# A minibinder for stage II sporulation protein AA

The target is stage II sporulation protein AA (anti-sigma F factor antagonist) from Geodermatophilaceae.

Target sequence: MDETTAPRAQGGTGQEHGTGGTTEVTTALEGDVATLTVTGELTEEARRPLVRTMTDLLLAEPGLRRVRLDTRAVSYVNSAGMAVLVQLQKLGQPRGVELVLVAPPAAVARPLQLSGLWLRFPVEE

Starting binder sequence: NPPPAAKLDLEFVRGFVRAYFRLNRDTLSLETTAAEARELLFPYYSEEQRREVERIIREVQAEFAQ

The predicted pose of the binder on its target:
Amino acid sequence: MDETTAPRAQGGTGQEHGTGGTTEVTTALEGDVATLTVTGELTEEARRPLVRTMTDLLLAEPGLRRVRLDTRAVSYVNSAGMAVLVQLQKLGQPRGVELVLVAPPAAVARPLQLSGLWLRFPVEE
Amino acid sequence: NPPPAAKLDLEFVRGFVRAYFRLNRDTLSLETTAAEARELLFPYYSEEQRREVERIIREVQAEFAQ
């Protein structure tokens, strides 16, 4: 009966004062290619900034053809983060906008490879 | 030569499927979401593994139907 309610109810919000510890997304646009740079962890918390950035970009740039997702600064990915990546890919599909991963580090590439989802994502260096 | 079979990790699959249903809750029916989850996961698993994955998808679908 005694479920371990253990741990920190806290949730780790304390050190967010201009620090990293949350997922940050920045965007650069060059012609019909956008680069989204992701820093931090790719988990469910990344959904909001990534999906908003992607949808805003699709609305603002009718000529967009490709989104490069730069994950070099991503330190951790879980299964919910994988679902977020799939969602981003799906958001681009109706317009023919391709999502590619740029030089994914081992922290990103390994979960993709172990799950088999690697085959869904084009990768460039 | 077929791709290497993915290693079945029940916690990964359950977490992925739950997140996928959450992400698509307002845009797809539960049935469509389940079908998409199968298309995303089944190509990488054996028939035996697919039975376990299908069970998870149905369990999560039922959770969201409540």

All structures and binding effects described here are computed predictions, and none has been measured experimentally.

## 1. Positions 19 and 36

With aspartate in place of the binder's Ala19 and glutamine in place of its Glu36, predicted binding is reduced. Ala19, in the first helix, rests against target Ala80; aspartate adds hydrogen bonds to target Ser79 and the Ala80 backbone. In the second helix, Gln36 still meets target Lys90 but cannot keep glutamate's salt bridge. The new bonds may not repay the cost of stripping water from a carboxylate, though either mutation could be responsible. The starting design remains the parent.

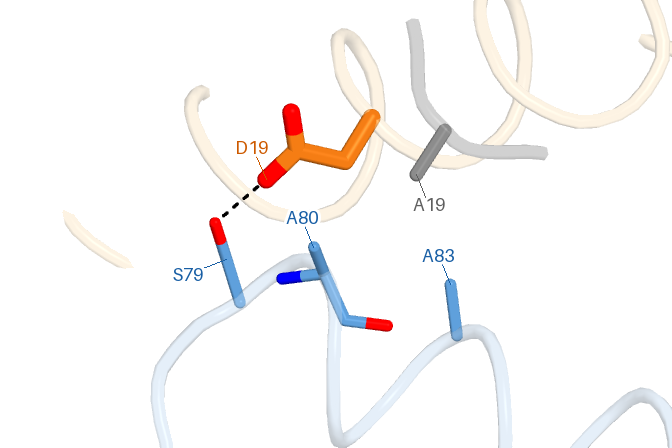
Aspartate in place of Ala19 near target Ser79, Ala80 and Ala83, with the old side chain gray, the new one orange and target residues blue. In every panel, a dashed line is a polar contact in that particular model; the text follows the consensus of the predictions, so the two can differ.

## 2. Positions 23 and 36

Aspartate in place of Leu23, with serine in place of Glu36, makes a far poorer predicted binder. No reliable bound arrangement emerges. In the parent, Leu23 lies against target Arg47, Ala83, Val84 and Gln87. Despite the nearby arginine, a short charged side chain probably suits this partly nonpolar patch badly, and serine also gives up the salt bridge to target Lys90.

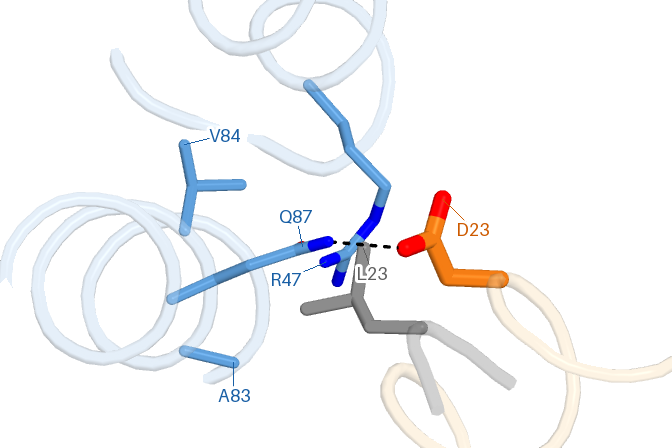
Aspartate in place of Leu23, with target Arg47, Ala83, Val84 and Gln87.

## 3. Positions 15 and 20

The variant with lysine in place of Gly15 and arginine in place of Tyr20 is less likely to bind, by the model. In the parent, Gly15 grazes target Ser79 and Tyr20 hydrogen-bonds to target Lys90. The variant docks differently: Lys15 meets target Lys90 and Pro94, while Arg20 forms a salt bridge to Asp56 and a hydrogen bond to Thr55, close to the like charge of target Arg52. The long cationic side chains may fit the original site poorly.

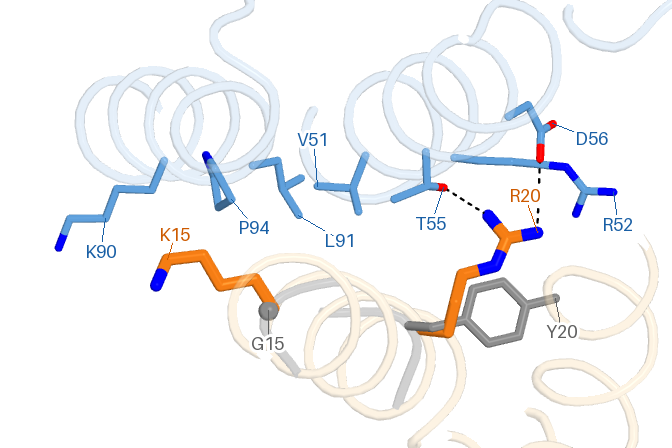
Arginine in place of Tyr20 and lysine in place of Gly15, with the parent laid onto the variant's pose and target Arg52, Thr55, Asp56, Lys90 and Pro94 among the residues drawn.

## 4. Position 16

Valine in place of Phe16 has a strongly negative predicted effect. The model finds no dependable docking. In the parent, the phenyl ring covers target Met82, Ala83, Val86 and Leu117, and the residue's backbone hydrogen-bonds to target Ser79. Valine is hydrophobic too, but probably too short to fill this broad nonpolar site.

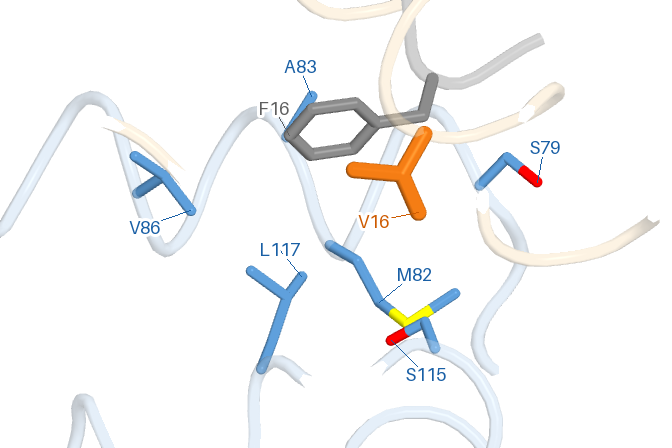
Valine in place of Phe16, with target Ser79, Met82, Ala83, Val86, Ser115 and Leu117.

## 5. Positions 12 and 13

Predicted binding is improved by valine in place of Phe12 together with alanine in place of Val13. Phe12 contacts target Ser79, Met82 and Ser115, whereas Val12 sits against Leu114 and Ser115. Ala13 just reaches target Ser115, where Val13 has no steady partner.

The binder shifts, and its Asp9 gains a backbone-to-backbone hydrogen bond with target Leu114. Binder Ala19 moves from target Ala80 to Ser79, and binder Arg22 loses its salt bridge to target Glu44. Smaller side chains may let the start of the helix settle more favorably, although their separate contributions are unknown. This variant becomes the parent.

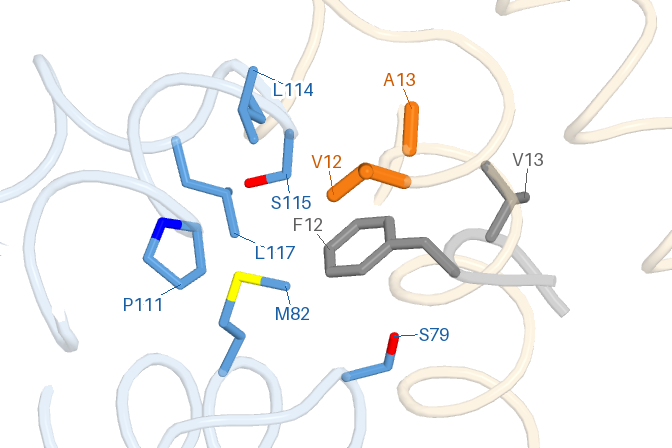
Valine in place of Phe12 and alanine in place of Val13, with target Ser79, Met82, Pro111, Leu114, Ser115 and Leu117.

## 6. Position 36

Threonine in place of Glu36 leaves predicted binding essentially unchanged. The salt bridge to target Lys90 gives way to a faint contact, and binder Tyr20 loses touch with target Val86. The ion pair thus appears dispensable in this parent, perhaps because water competes for both charges. Glu36 is retained.

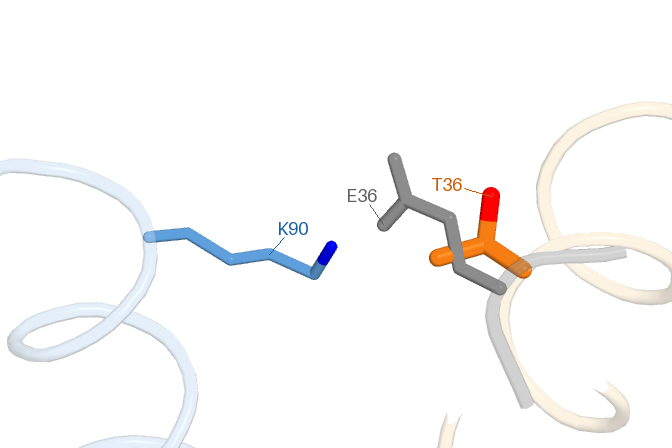
Threonine in place of Glu36, with target Lys90.

## 7. Position 41

With phenylalanine in place of Leu41, the design is a poorer predicted binder. Leucine, in the second helix, contacts target Leu117; the ring reaches Gly116 as well, while binder Glu36 loses its salt bridge to target Lys90. Variant 6 suggests that this loss alone costs little, so the contacts offer no clear explanation.

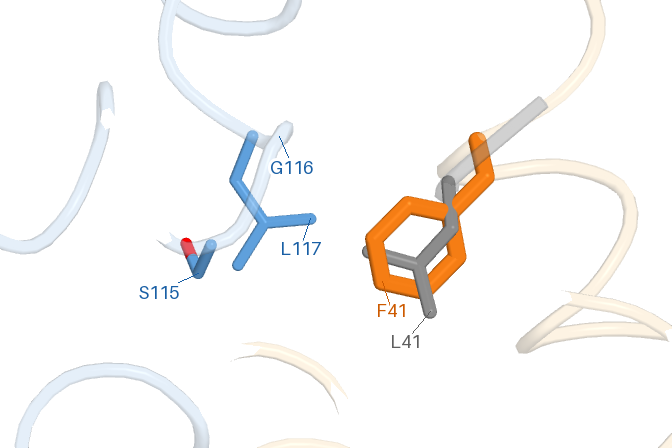
Phenylalanine in place of Leu41, with target Ser115, Gly116 and Leu117.

## 8. Positions 19 and 44

Tyrosine in place of Ala19 and phenylalanine in place of Tyr44 sharply reduce predicted binding. The variant has no convincing bound position. Ala19 sits directly against target Ser79, where an aromatic ring may find too little room. Tyr44, in the loop after the second helix, contacts target Leu119 and loses only its hydroxyl. Crowding at position 19 is the likelier cause, but it is not tested alone.

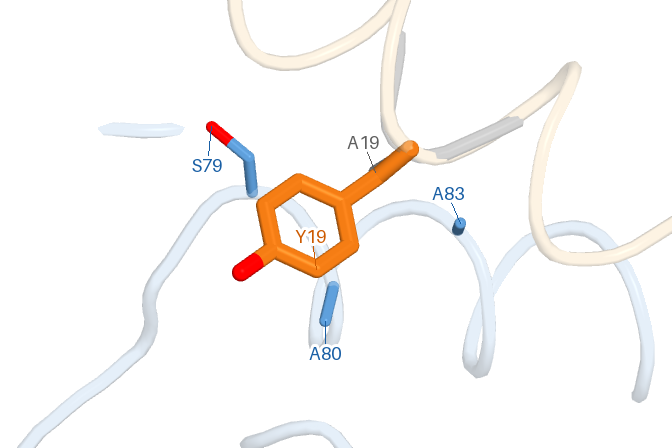
Tyrosine in place of Ala19, with the variant laid onto the parent's pose beside target Ser79, Ala80 and Ala83.

## 9. Positions 12 and 19

Given glutamine in place of Val12 and methionine in place of Ala19, the design is much less likely to bind, by the model. Its placement on the target is uncertain. Glutamine puts a polar amide where valine meets target Leu114 and Ser115, and methionine adds length where alanine already reaches target Ser79. Either could spoil a close fit.

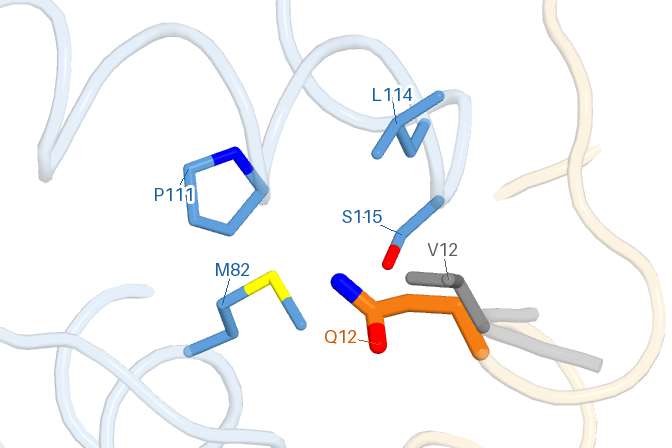
Glutamine in place of Val12, with target Met82, Pro111, Leu114 and Ser115.

## 10. Positions 13 and 40

The predicted effect of leucine in place of Ala13 and methionine in place of Leu40 is negative. Leu13 makes fuller contact with target Ser115, and Met40 extends leucine's contact with target Val86 to Leu117 and Arg120. These added contacts do not account for the decline, though renewed bulk at position 13 or the cost of ordering a flexible methionine might.

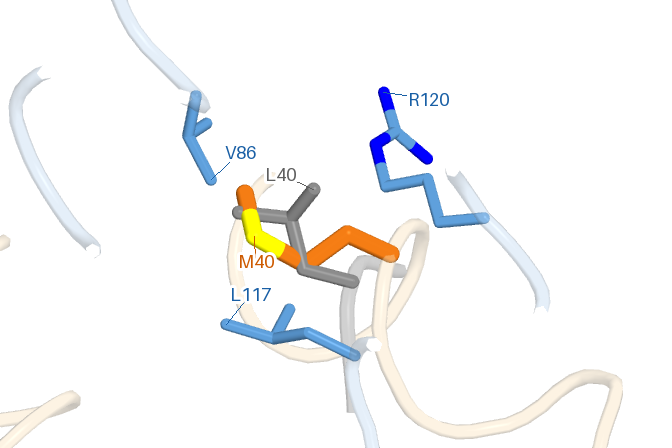
Methionine in place of Leu40, with target Val86, Leu117 and Arg120.

## 11. Positions 16 and 45

Valine in place of Phe16, combined with glutamine in place of Tyr45, reduces predicted binding. Val16 keeps target Met82 and Leu117 and touches Ser79, but loses Ala83 and Val86. Loop residue Tyr45 lies against target Gly116, whose backbone Gln45 hydrogen-bonds to instead. Binder Leu23 slips away from target Ala83 and Gln87, and a salt bridge from binder Arg22 to target Glu44 replaces the one to Lys90. As in variant 4, valine probably underfills the nonpolar site.

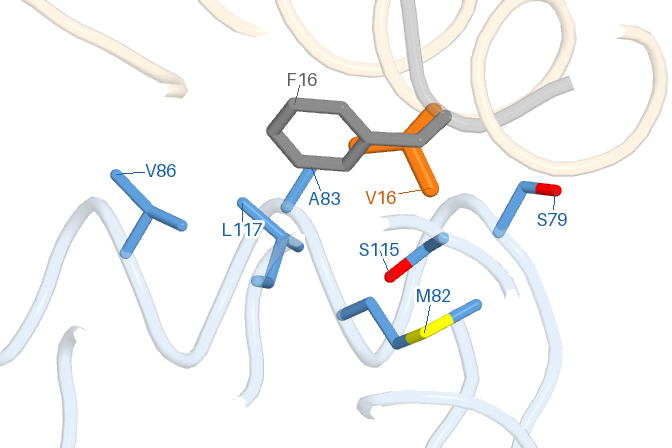
Valine in place of Phe16, with target Ser79, Met82, Ala83, Val86, Ser115 and Leu117.

## 12. Positions 19 and 43

A much poorer predicted binder results from glycine in place of Ala19 and alanine in place of Pro43. The model cannot place it with confidence. Glycine removes the methyl group facing target Ser79 and tends to destabilize helices. Pro43 only brushes target Arg120, but its ring may hold the binder's loop in shape. Either mutation could therefore act by loosening the binder itself.

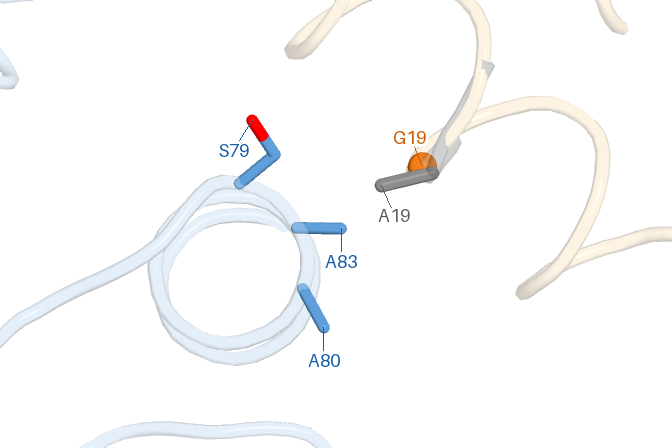
Glycine in place of Ala19, with the variant laid onto the parent's pose beside target Ser79, Ala80 and Ala83.

## 13. Positions 11 and 23

Glycine in place of Glu11 and methionine in place of Leu23 give a better predicted binder. Neither residue at position 11, in the first helix, has a lasting target contact, and Met23 meets the same target Arg47, Ala83 and Gln87 as leucine. Unbranched methionine may conform better to this patch, but the contacts do not reveal which mutation helps. Both pass into the new parent.

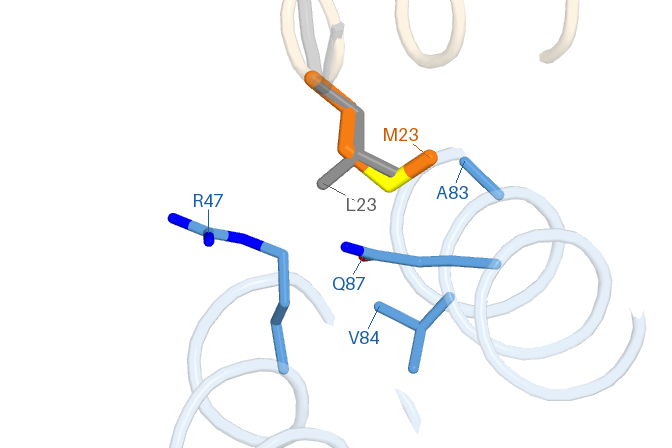
Methionine in place of Leu23, with target Arg47, Ala83, Val84 and Gln87.

## 14. Positions 16 and 40

With tryptophan in place of both Phe16 and Leu40, binding is less likely, by the model. Trp16 keeps phenylalanine's nonpolar partners and adds a backbone hydrogen bond to target Ser79. Trp40 retains target Val86 and Arg120 and spreads to Gln89 and Lys90. Broader contact need not mean better fit: one or both indoles may be too large for sites that are already well filled.

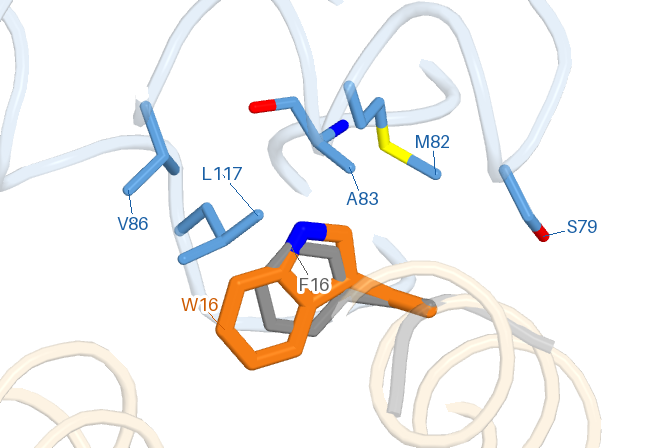
Tryptophan in place of Phe16, with target Ser79, Met82, Ala83, Val86 and Leu117.

## 15. Positions 9 and 15

Predicted binding is greatly reduced with threonine in place of Asp9 and lysine in place of Gly15. Thr9, in the loop before the first helix, keeps the backbone hydrogen bond to target Leu114 but loses aspartate's additional contact with it. Lys15, like glycine, only skims target Ser79. Such small differences leave the large drop unexplained, although variant 3 also carries Lys15 and also declines.

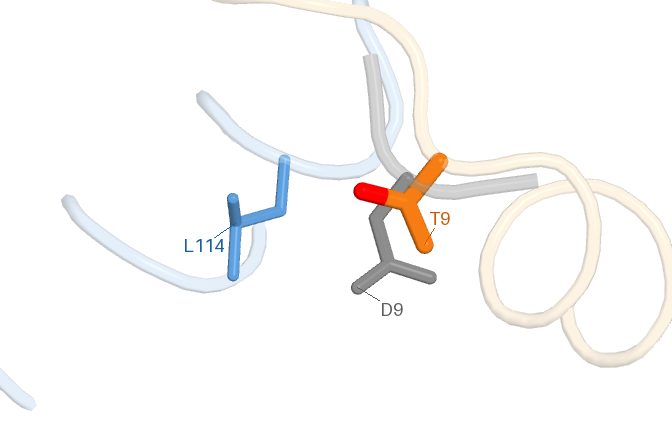
Threonine in place of Asp9, with target Leu114.

## 16. Position 45

Methionine in place of Tyr45 has a positive predicted effect. In this parent, tyrosine hydrogen-bonds to the backbone of target Ser115 and lies against Gly116; methionine touches both only lightly. Meanwhile, binder Lys7 gains a hydrogen bond to target Gln113, and binder Leu8 comes against Ser115. Removing the ring may let the N-terminal loop settle onto this edge of the site. The mutation is kept.

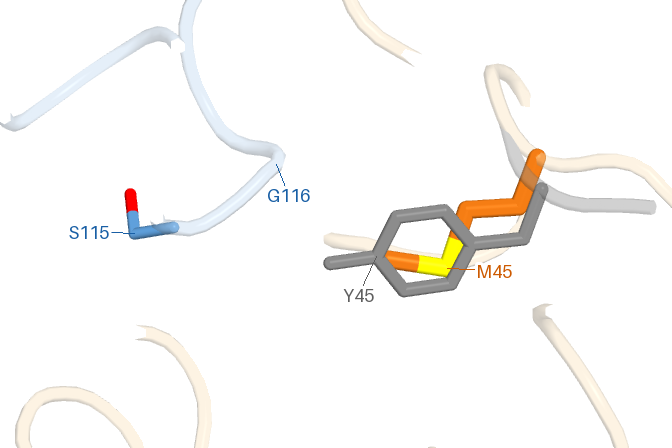
Methionine in place of Tyr45, with target Ser115 and Gly116.

## What the predictions favor

Variant 16 is the best design overall, a far better predicted binder than the start, with a confidently modelled interface. It carries the mutations Gly11, Val12, Ala13, Met23 and Met45.

Final binder sequence: NPPPAAKLDLGVARGFVRAYFRMNRDTLSLETTAAEARELLFPYMSEEQRREVERIIREVQAEFAQ

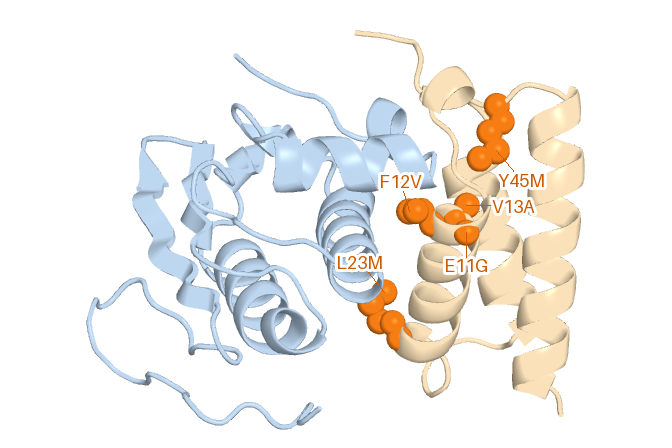
The final complex, with the target pale blue, the binder pale orange and side chains that differ from the start as orange spheres.

The predictions favor phenylalanine at binder position 16, covering target Met82, Ala83, Val86 and Leu117. Around it, leucines at 40 and 41 meet target Val86, Arg120, Gly116 and Leu117, with Tyr20 against Val86 and Tyr44 against Leu119 and Arg120. Position 23 suits methionine beside target Arg47, Ala83 and Gln87, though that gain is shared with Gly11.

Along target Gln113 to Gly116, the model prefers compact Val12 and Ala13 and a flexible Met45, with hydrogen bonds from Lys7 and the Asp9 backbone. Facing target Ser79, Gly15 and Ala19 are best left as they are, though every replacement there comes with a second mutation. The salt bridge from Glu36 to target Lys90 appears optional.

The clearest things to avoid are valine at 16 and phenylalanine at 41. Paired mutations also argue against added charge at 15, 19, 20 or 23, glutamine at 12, and longer or bulkier side chains at 13, 16, 19 or 40. On this target, the predictions reward side chains of the appropriate size more than additional contacts.